# Reading a binder interface: which side chains suit an acidic, tryptophan-bearing site?

Target, DUF1902 domain-containing protein from Pseudonocardiaceae: MNSTIAIMLQFDWGTGPFWVSVDGEIPYDCCPDEINEVVPLSDELIDAVAEWDERMQRTYNDDVPQDSGIQDPEEEARWKDEGRELARRLKAEVGADVRVEYAPLGGAVEIIEG

Starting binder, a 78-residue minibinder: RFNWYAIRLRIALRKIRKKVRGSAELLEIAIDIFSSEKNDLINSLDYYEDEEKEYVKEMIEVYEQQIKKLERIKKRLQ

Predicted complex (target, then binder):
Amino acid sequence: MNSTIAIMLQFDWGTGPFWVSVDGEIPYDCCPDEINEVVPLSDELIDAVAEWDERMQRTYNDDVPQDSGIQDPEEEARWKDEGRELARRLKAEVGADVRVEYAPLGGAVEIIEG
Amino acid sequence: RFNWYAIRLRIALRKIRKKVRGSAELLEIAIDIFSSEKNDLINSLDYYEDEEKEYVKEMIEVYEQQIKKLERIKKRLQ
């Protein structure tokens, strides 16, 4: 019996960037080193998503957490656009049978069709 | 709007999970410790003021999610 898989690319502090739902169940996050256990992705895409995620994750300010994040609004916007492009690459690799979404930080969820 | 207590916890537990993921023995130890710490929070929940309860509930959820992740990794090693 084939599983129904949905993947959302979403940044959140301290989570993996791949949010996986199997058979309509509540999504769980997967780190880049875990995602191939769910769907086969190229190393190039996994590394690109990992770098994208880490660029924001490393802005976490343990001393003053409220200061966390990319401070330049234009740089943050470019980072969000890069995430959307990575989600398109993800859709291209997983094909029509896996639903792919992108959740830009602070914005509404987007369905990625290709 | 961010619950930075829960975020700090999640980051710390994720680091531990990454260190133990290759050993079934260490995974079992981590599951036991995380479960014990989660239960301590659950048992103390009524002593917190209402505003603090919401932060603590989110921390409990962090433990629950990390325990689930450890269980999945442990199952795959079997």
């Amino acid at each position: 019996m084939n599983s129904t898989i949905a993947i959302m690319l979403q940044f959140d502090w301290g989570t993996g960037p791949f949010w996986v739902s199997v058979d309509g169940e509540i999504p769980y996050d997967c780190c880049p080193d875990e995602i191939n256990e769910v769907v086969p992705l190229s190393d190039e895409l996994i590394d690109a998503v990992a770098e994208w995620d880490e660029r924001m994750q490393r802005t976490y300010n343990d001393d003053v957490p409220q200061d966390s994040g990319i401070q330049d609004p234009e740089e943050e916007a470019r980072w969000k656009d890069e995430g959307r492009e990575l989600a398109r690459r993800l859709k291209a690799e997983v094909g029509a049978d896996v639903r792919v979404e992108y959740a830009p930080l602070g914005g509404a969820v987007e369905i990625i069709e290709g | 709007r961010f619950n930075w207590y829960a975020i700090r916890l999640r980051i710390a537990l994720r680091k531990i999970r990454k260190k133990v993921r290759g050993s079934a023995e260490l995974l079992e130890i981590a599951i036991d410790i995380f479960s014990s710490e989660k239960n301590d929070l659950i048992n103390s929940l009524d002593y917190y003021e209402d505003e603090e309860k919401e932060y603590v509930k989110e921390m409990i959820e962090v433990y629950e999610q990390q325990i689930k992740k450890l269980e999945r990794i442990k199952k795959r090693l079997q």

Everything said here about structure and binding is computed, not measured, and whether any of these designs binds in reality is unknown.

## The site

The binder lays helix 1 and helix 3 against the target. The target's surface there has three characters. Trp13, Tyr60 and Pro65 form an aromatic and apolar area. Gly14, Thr15 and Cys31 offer small side chains or none. Around them lie many acids: Asp12, Asp29, Asp33, Glu34, Glu37 and Asp62.

In the starting design, the binder's Trp4, Ile7 and Ile11 meet the aromatic area, while its Arg8, Arg10, Arg17, Arg21, Lys69 and Arg76 pair with acids. This design is the first reference. Each variant below is compared with the reference of the moment, and replaces it only if its predicted binding is better.

## The middle of helix 1 and its neighbors on helix 3

Would you be so kind as to tell me whether the Arg14 to Lys, Leu70 to Ala variant is predicted to bind the target more tightly or more loosely than the reference? Arg14, on helix 1, packs against the target's Gly14 and hydrogen-bonds to the backbone of its Thr15. Leu70, on helix 3, has no steady target contact.

Result: Neither; predicted binding is about the same, and the reference stays. Lys14 only grazes the target's Gly14, Thr15, Gly16 and Cys31, but the binder's Lys18 gains a salt bridge with Glu34. That new charge pair may offset the weaker contact at position 14.

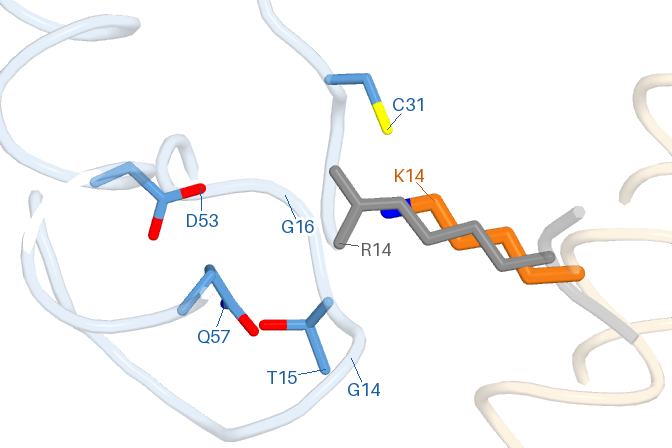
Close-up of Arg14 to Lys near the target's Gly14, Thr15 and Cys31, with the old side chain gray, the new one orange and target residues blue. The close-ups each come from a single predicted structure, whose polar contacts are dashed; the text counts only contacts that most of the models share.

Is the Ile11 to Ala, Lys69 to Glu variant predicted to bind the target worse? Ile11, on helix 1, packs on the target's Tyr60. Lys69, on helix 3, forms a salt bridge with Asp29 and hydrogen-bonds to its backbone.

Result: Yes, far worse by prediction, and the reference stays. The modelled complex is too uncertain to read new contacts from. Glu69 would probably repel Asp29, and Ala11 offers Tyr60 less surface, but the two mutations are not separated.

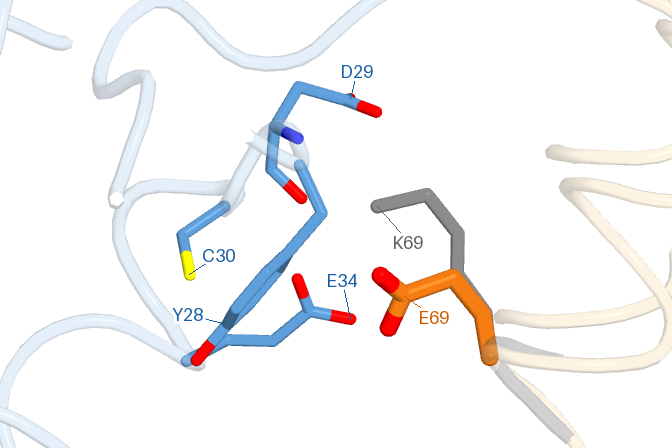
Close-up of Lys69 to Glu near the target's Asp29 and Glu34, with the variant laid onto the earlier design's pose.

Is it true, as my colleague thinks, that the Arg17 to His, Lys18 to His variant has poorer predicted binding than the reference? Both residues are on helix 1. Arg17 forms a salt bridge with the target's Glu34, and Lys18 lies at the edge of Cys31 and Asp33.

Result: No, predicted binding is comparable, and the reference stays. His17 hydrogen-bonds to Glu34 and His18 packs on Cys31. Elsewhere, the binder's Phe2 leaves Trp13 and Lys69 loses its hydrogen bond to the backbone of Asp29. These gains and losses may roughly cancel.

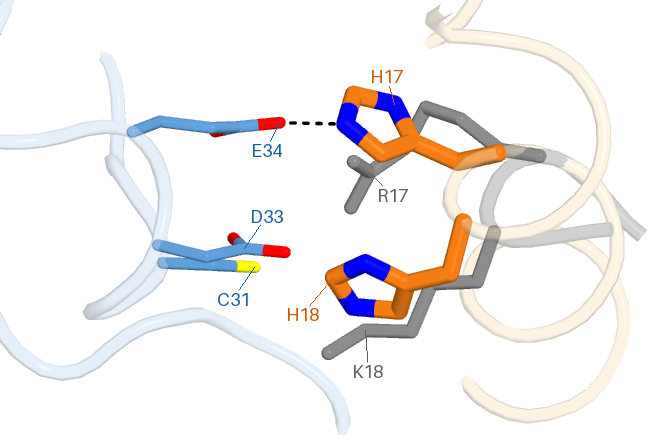
Close-up of Arg17 to His and Lys18 to His near the target's Cys31, Asp33 and Glu34.

Would it be possible for you to tell me how predicted binding shifts, if at all, with the Arg14 to Phe, Ile73 to Lys variant? Arg14 still has its contacts with the target's Gly14 and Thr15. Ile73, on helix 3, touches nothing steadily.

Result: It shifts upward by prediction, and this variant becomes the reference. Phe14 packs on Gly14, Thr15 and Cys31, and Lys73 forms salt bridges with Glu34 and Glu37. The binder's Ile11 also reaches Trp13, while Phe2 and Trp4 leave it. An apolar ring at 14 and a positive charge at 73 both look suited to their surroundings, though their shares are unknown.

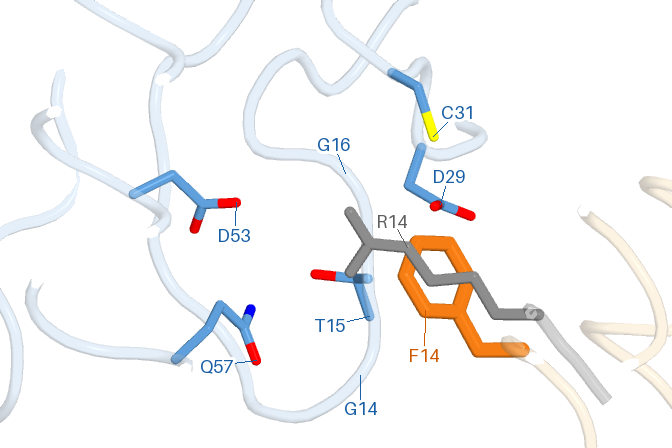
Close-up of Arg14 to Phe near the target's Gly14, Thr15 and Cys31.

## The Tyr60 to Gln66 edge

Does Trp4 to Thr, together with Arg76 to Asn, reduce the binder's predicted affinity for the target? Trp4, on helix 1, now packs on the target's Tyr60, Pro65 and Gln66. Arg76, on helix 3, forms a salt bridge with Glu37.

Result: Yes, predicted affinity decreases, and the reference stays. Thr4 keeps only Pro65, and Asn76 makes slight contact with Glu37. The likely cost is a large aromatic surface and a charge pair, lost together.

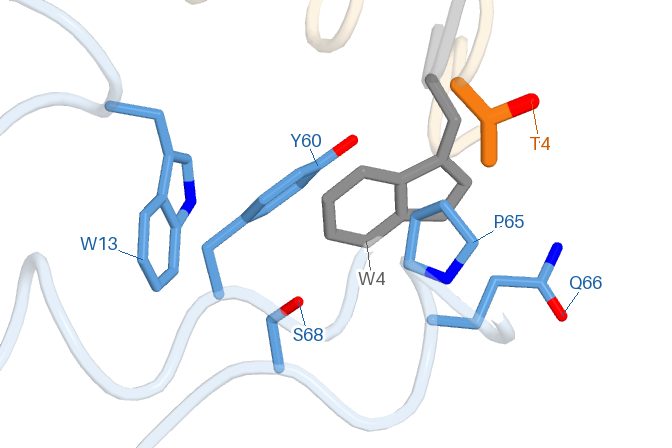
Close-up of Trp4 to Thr near the target's Tyr60, Pro65 and Gln66.

Would you kindly say whether the Trp4 to Asp, Arg76 to Lys variant is predicted to bind more tightly or more loosely than the reference? The old residues are the same pair: Trp4 on Tyr60, Pro65 and Gln66, and Arg76 bridged to Glu37.

Result: More loosely, by prediction, and the reference stays. Asp4 keeps only Pro65, while Lys76 retains the salt bridge. The binder's Arg8 also loses its salt bridge with Asp62. Because the Glu37 pairing survives, the small, charged Asp4 is the likelier cause, though this is not isolated.

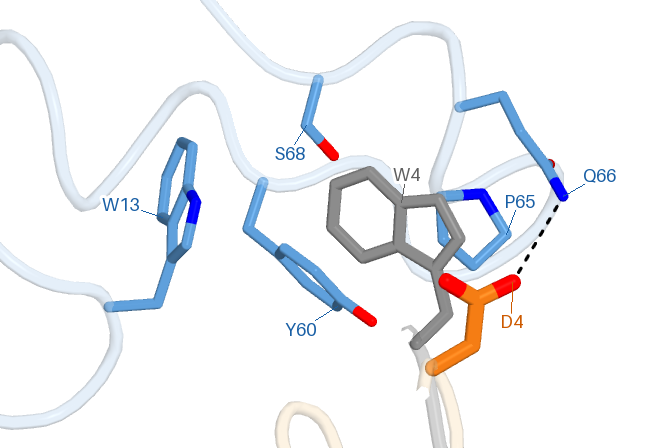
Close-up of Trp4 to Asp near the target's Tyr60, Pro65 and Gln66.

Is the Arg8 to Asp, Lys73 to His variant predicted to bind worse? Arg8, on helix 1, forms a salt bridge with the target's Asp62 and hydrogen-bonds to its backbone. Lys73 bridges Glu34 and Glu37.

Result: Yes, worse by prediction, and the reference stays. Asp8 hydrogen-bonds to Tyr60 instead, and His73 hydrogen-bonds to Glu34 alone. The variant probably suffers from having less positive charge facing the target's acids.

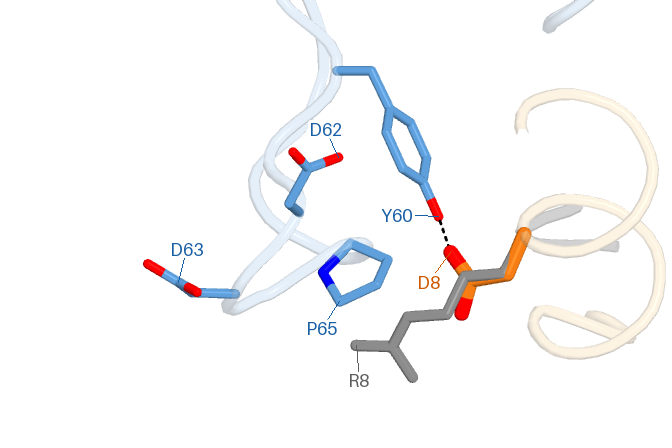
Close-up of Arg8 to Asp near the target's Tyr60, Asp62 and Pro65.

Is my colleague right that the Trp4 to Tyr, Ile7 to Val variant has poorer predicted binding than the reference? Trp4 covers Tyr60, Pro65 and Gln66, and Ile7, also on helix 1, packs on Trp13.

Result: Yes, your colleague is right, as far as the prediction goes, and the reference stays. Tyr4 keeps only Pro65, while Val7 holds Trp13 and adds Tyr60. Tyr's smaller ring may cover too little here, but the mutations came together.

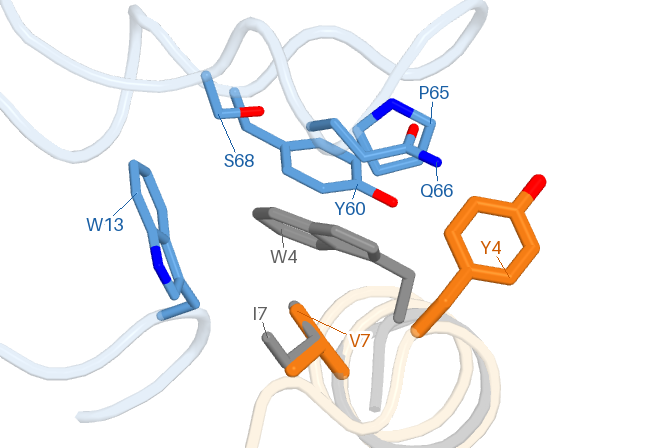
Close-up of Trp4 to Tyr and Ile7 to Val near the target's Trp13, Tyr60 and Pro65.

## Helix 3 away from the contacts, and position 11

How does predicted binding shift, if at all, with the Glu52 to Ser, Gln65 to Met variant? Both residues are on helix 3, and neither has a steady target contact.

Result: It shifts upward by prediction, and this variant becomes the reference. Ser52 still touches nothing steadily, and Met65 comes only marginally near the target's Trp19. The contacts do not explain the gain.

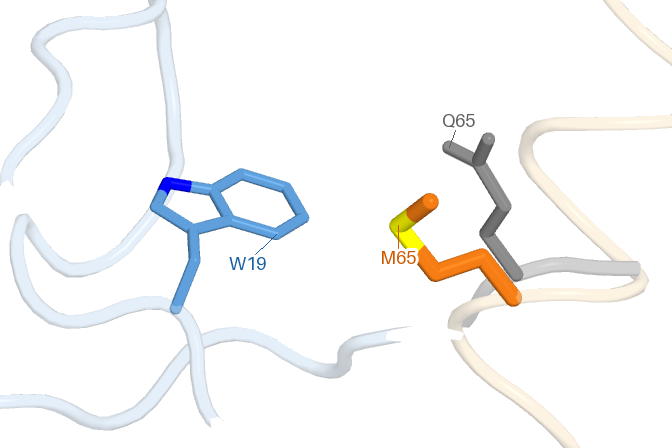
Close-up of Gln65 to Met near the target's Trp19.

Does Ile11 to Glu, with Arg76 to Tyr, reduce the binder's predicted affinity? Ile11 packs on the target's Tyr60, and Arg76 forms its salt bridge with Glu37.

Result: Yes, predicted affinity drops sharply, and the reference stays. Glu11 packs on Gly14 and Tyr60 and hydrogen-bonds to the backbone of Gly14, while Tyr76 packs on Glu37 without a salt bridge. The binder's Arg8 also loses its bridge to Asp62. Trading apolar and positive side chains for these two probably suits an acidic site poorly.

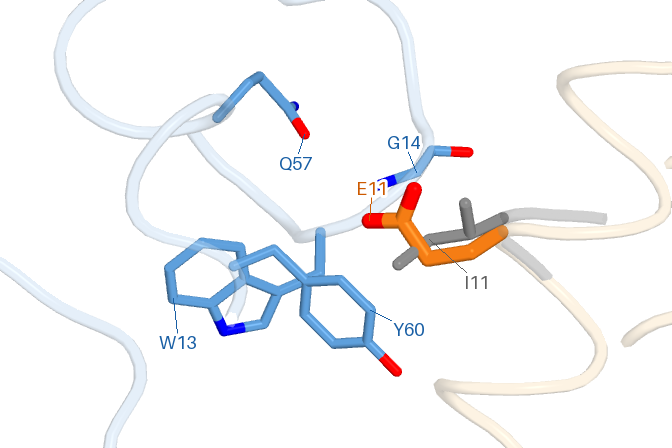
Close-up of Ile11 to Glu near the target's Trp13, Gly14 and Tyr60.

Is the Ile11 to Val, Arg76 to Lys variant predicted to bind more tightly or more loosely than the reference, would you say? The old contacts are again Ile11 on Tyr60 and Arg76 with Glu37.

Result: More tightly, by prediction, and this variant becomes the reference. Val11 packs on both Trp13 and Tyr60, and Lys76 keeps the salt bridge. Both mutations preserve the character of the old residue, and the added Trp13 contact may help.

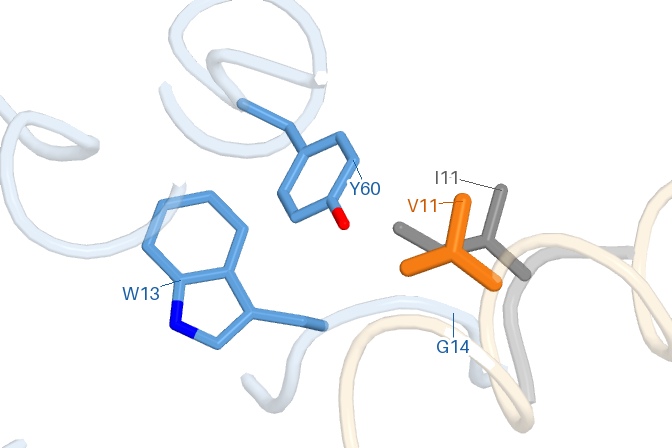
Close-up of Ile11 to Val near the target's Trp13, Gly14 and Tyr60.

## The Gly14, Thr15 and Cys31 surface

Is the Phe14 to Lys, Lys76 to Arg variant predicted to bind the target worse? Phe14 packs on the target's Gly14, Thr15 and Cys31, and Lys76 bridges Glu37.

Result: Yes, far worse by prediction, and the reference stays. Lys14 packs on Gly14 and hydrogen-bonds to the backbone of Thr15, but leaves Cys31. Arg76 keeps the salt bridge, so losing the apolar ring at 14 is the likelier cause, though not a proven one.

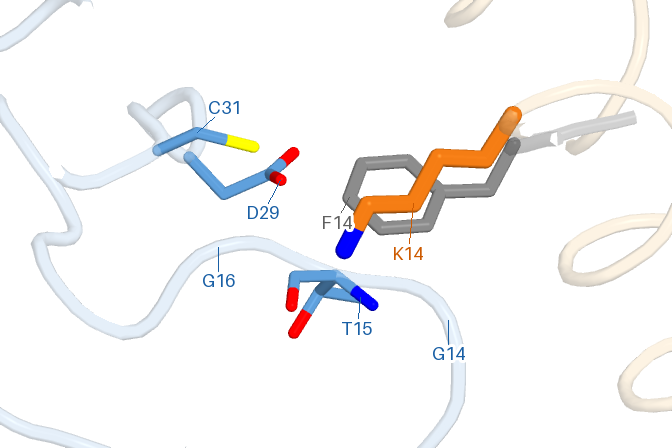
Close-up of Phe14 to Lys near the target's Gly14, Thr15 and Cys31.

Is it true, as my colleague believes, that the Val11 to Ile, Phe14 to Tyr variant has poorer predicted binding? Val11 packs on the target's Trp13 and Tyr60, and Phe14 on Gly14, Thr15 and Cys31.

Result: Yes, and by a large predicted margin; the reference stays. Yet both new residues keep all those partners. The binder's Arg8 leaves Pro65 and Lys69 loses a salt bridge with Glu34, which hardly accounts for so large a drop. Tyr's added polar hydroxyl may be unwelcome, but this is only a guess.

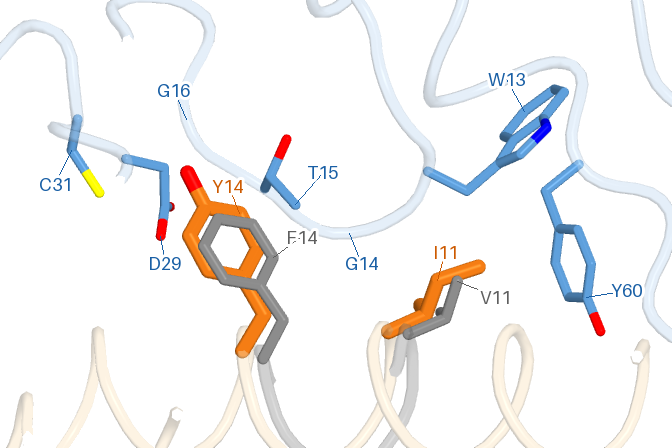
Close-up of Phe14 to Tyr and Val11 to Ile near the target's Trp13, Gly14, Cys31 and Tyr60.

Could you tell me how predicted binding shifts, if at all, with the Arg10 to Lys, Phe14 to Arg variant? Arg10, on helix 1, forms a salt bridge with the target's Asp12, hydrogen-bonds to the backbone of Trp13 and packs on Gly14. Phe14 keeps its three partners.

Result: It shifts far downward by prediction, and the reference stays. Lys10 retains only the Asp12 bridge, and Arg14 only Gly14. The binder's Lys73 also loses its bridges to Glu34 and Glu37. Fewer contacts at both positions probably contribute, in unknown shares.

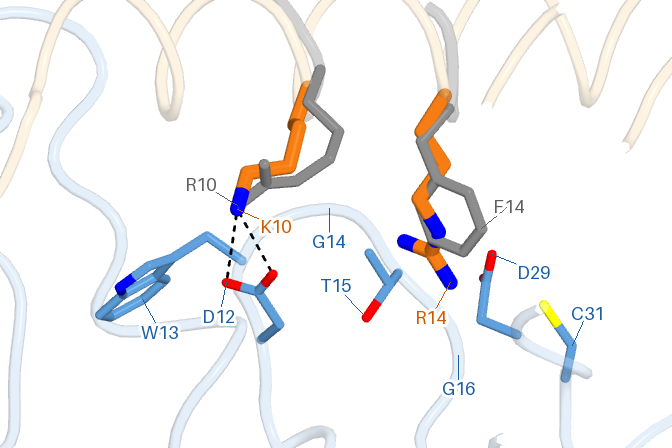
Close-up of Phe14 to Arg and Arg10 to Lys near the target's Asp12, Trp13, Gly14 and Cys31.

## The acidic rim

Does Phe2 to Ile, together with Arg17 to Tyr, reduce the binder's predicted affinity for the target? Phe2, in the loop before helix 1, has no steady contact. Arg17 forms a salt bridge with the target's Asp29.

Result: No, predicted affinity increases, and this variant becomes the reference. Ile2 still touches nothing steadily, while Tyr17 packs on Glu34 and hydrogen-bonds to it. Tyr17's ability to do both may explain the gain, though Ile2's part is untested.

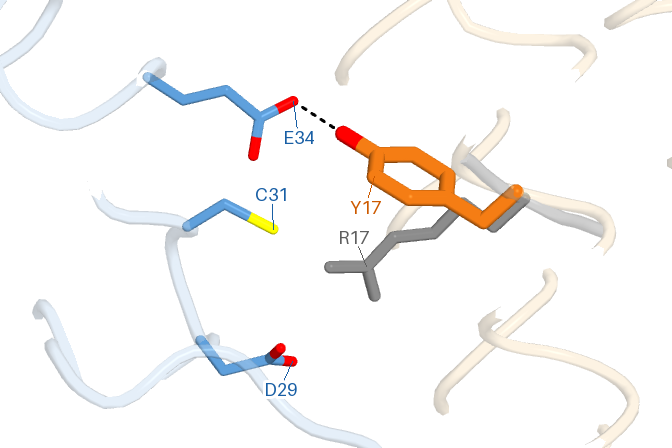
Close-up of Arg17 to Tyr near the target's Asp29, Cys31 and Glu34.

Would you tell me whether the Arg8 to Tyr, Lys69 to Phe variant is predicted to bind more tightly or more loosely than the reference? Arg8 now packs on the target's Pro65. Lys69 packs on Asp29 and forms a salt bridge with it.

Result: Far more loosely, by prediction, and the reference stays. Tyr8 moves to Tyr60, and Phe69 has only slight contact with Asp29. The binder's Tyr17 and Arg21 also stop packing on Glu34. Removing two positive charges from an acidic site is a likely reason.

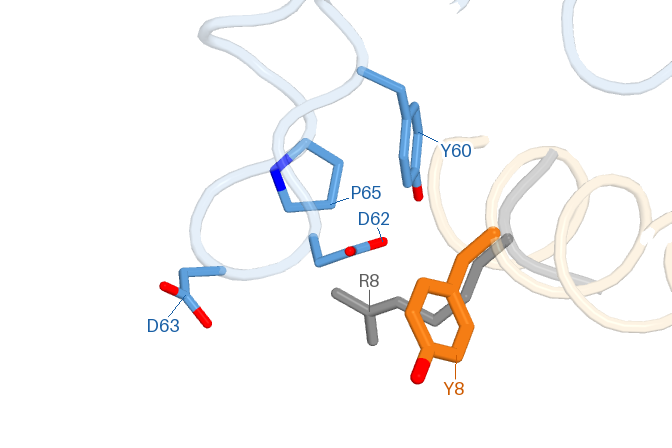
Close-up of Arg8 to Tyr near the target's Tyr60, Asp62 and Pro65.

## What this target wants from a binder

The best design is the Phe2 to Ile, Arg17 to Tyr variant, predicted to bind far better than the starting binder: RINWYAIRLRVALFKIYKKVRGSAELLEIAIDIFSSEKNDLINSLDYYEDESKEYVKEMIEVYEMQIKKLERKKKKLQ

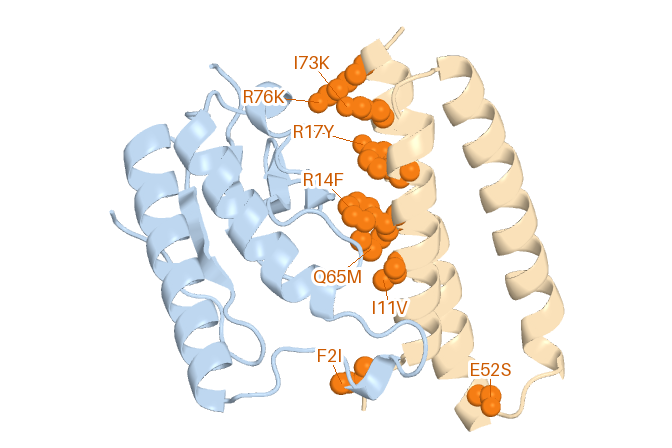
The whole final complex, with the target pale blue, the binder pale orange and the side chains that differ from the start shown as orange spheres.

The predictions favor Trp at binder position 4, where it holds Pro65 and Gln66; every variant with Thr, Asp or Tyr there fares worse, though always alongside a second mutation. At position 11 they favor a branched apolar residue against Trp13 and Tyr60. Val appears in the best design, while variants with Ala or Glu do far worse, again with partner mutations.

Position 14 favors Phe against Gly14, Thr15 and Cys31. Once Phe is in place, variants carrying Lys, Tyr or Arg there fall far behind, also with partner mutations. The Tyr variant shows that matching contacts do not guarantee a matching prediction.

Around this core, positive charge is favored: Arg10 for Asp12, Lys69 for Asp29, Lys73 for Glu34 and Glu37, and Lys76 for Glu37. Arg8 also seems worth keeping. Position 17 is more permissive, with His tolerated and Tyr present in the best design.

What the predictions advise against is acidic side chains facing this acidic surface, and small or polar replacements for Trp4 and Phe14. The gain with Ser52 and Met65 remains unexplained, so it is better treated as an observation about this model than as a rule.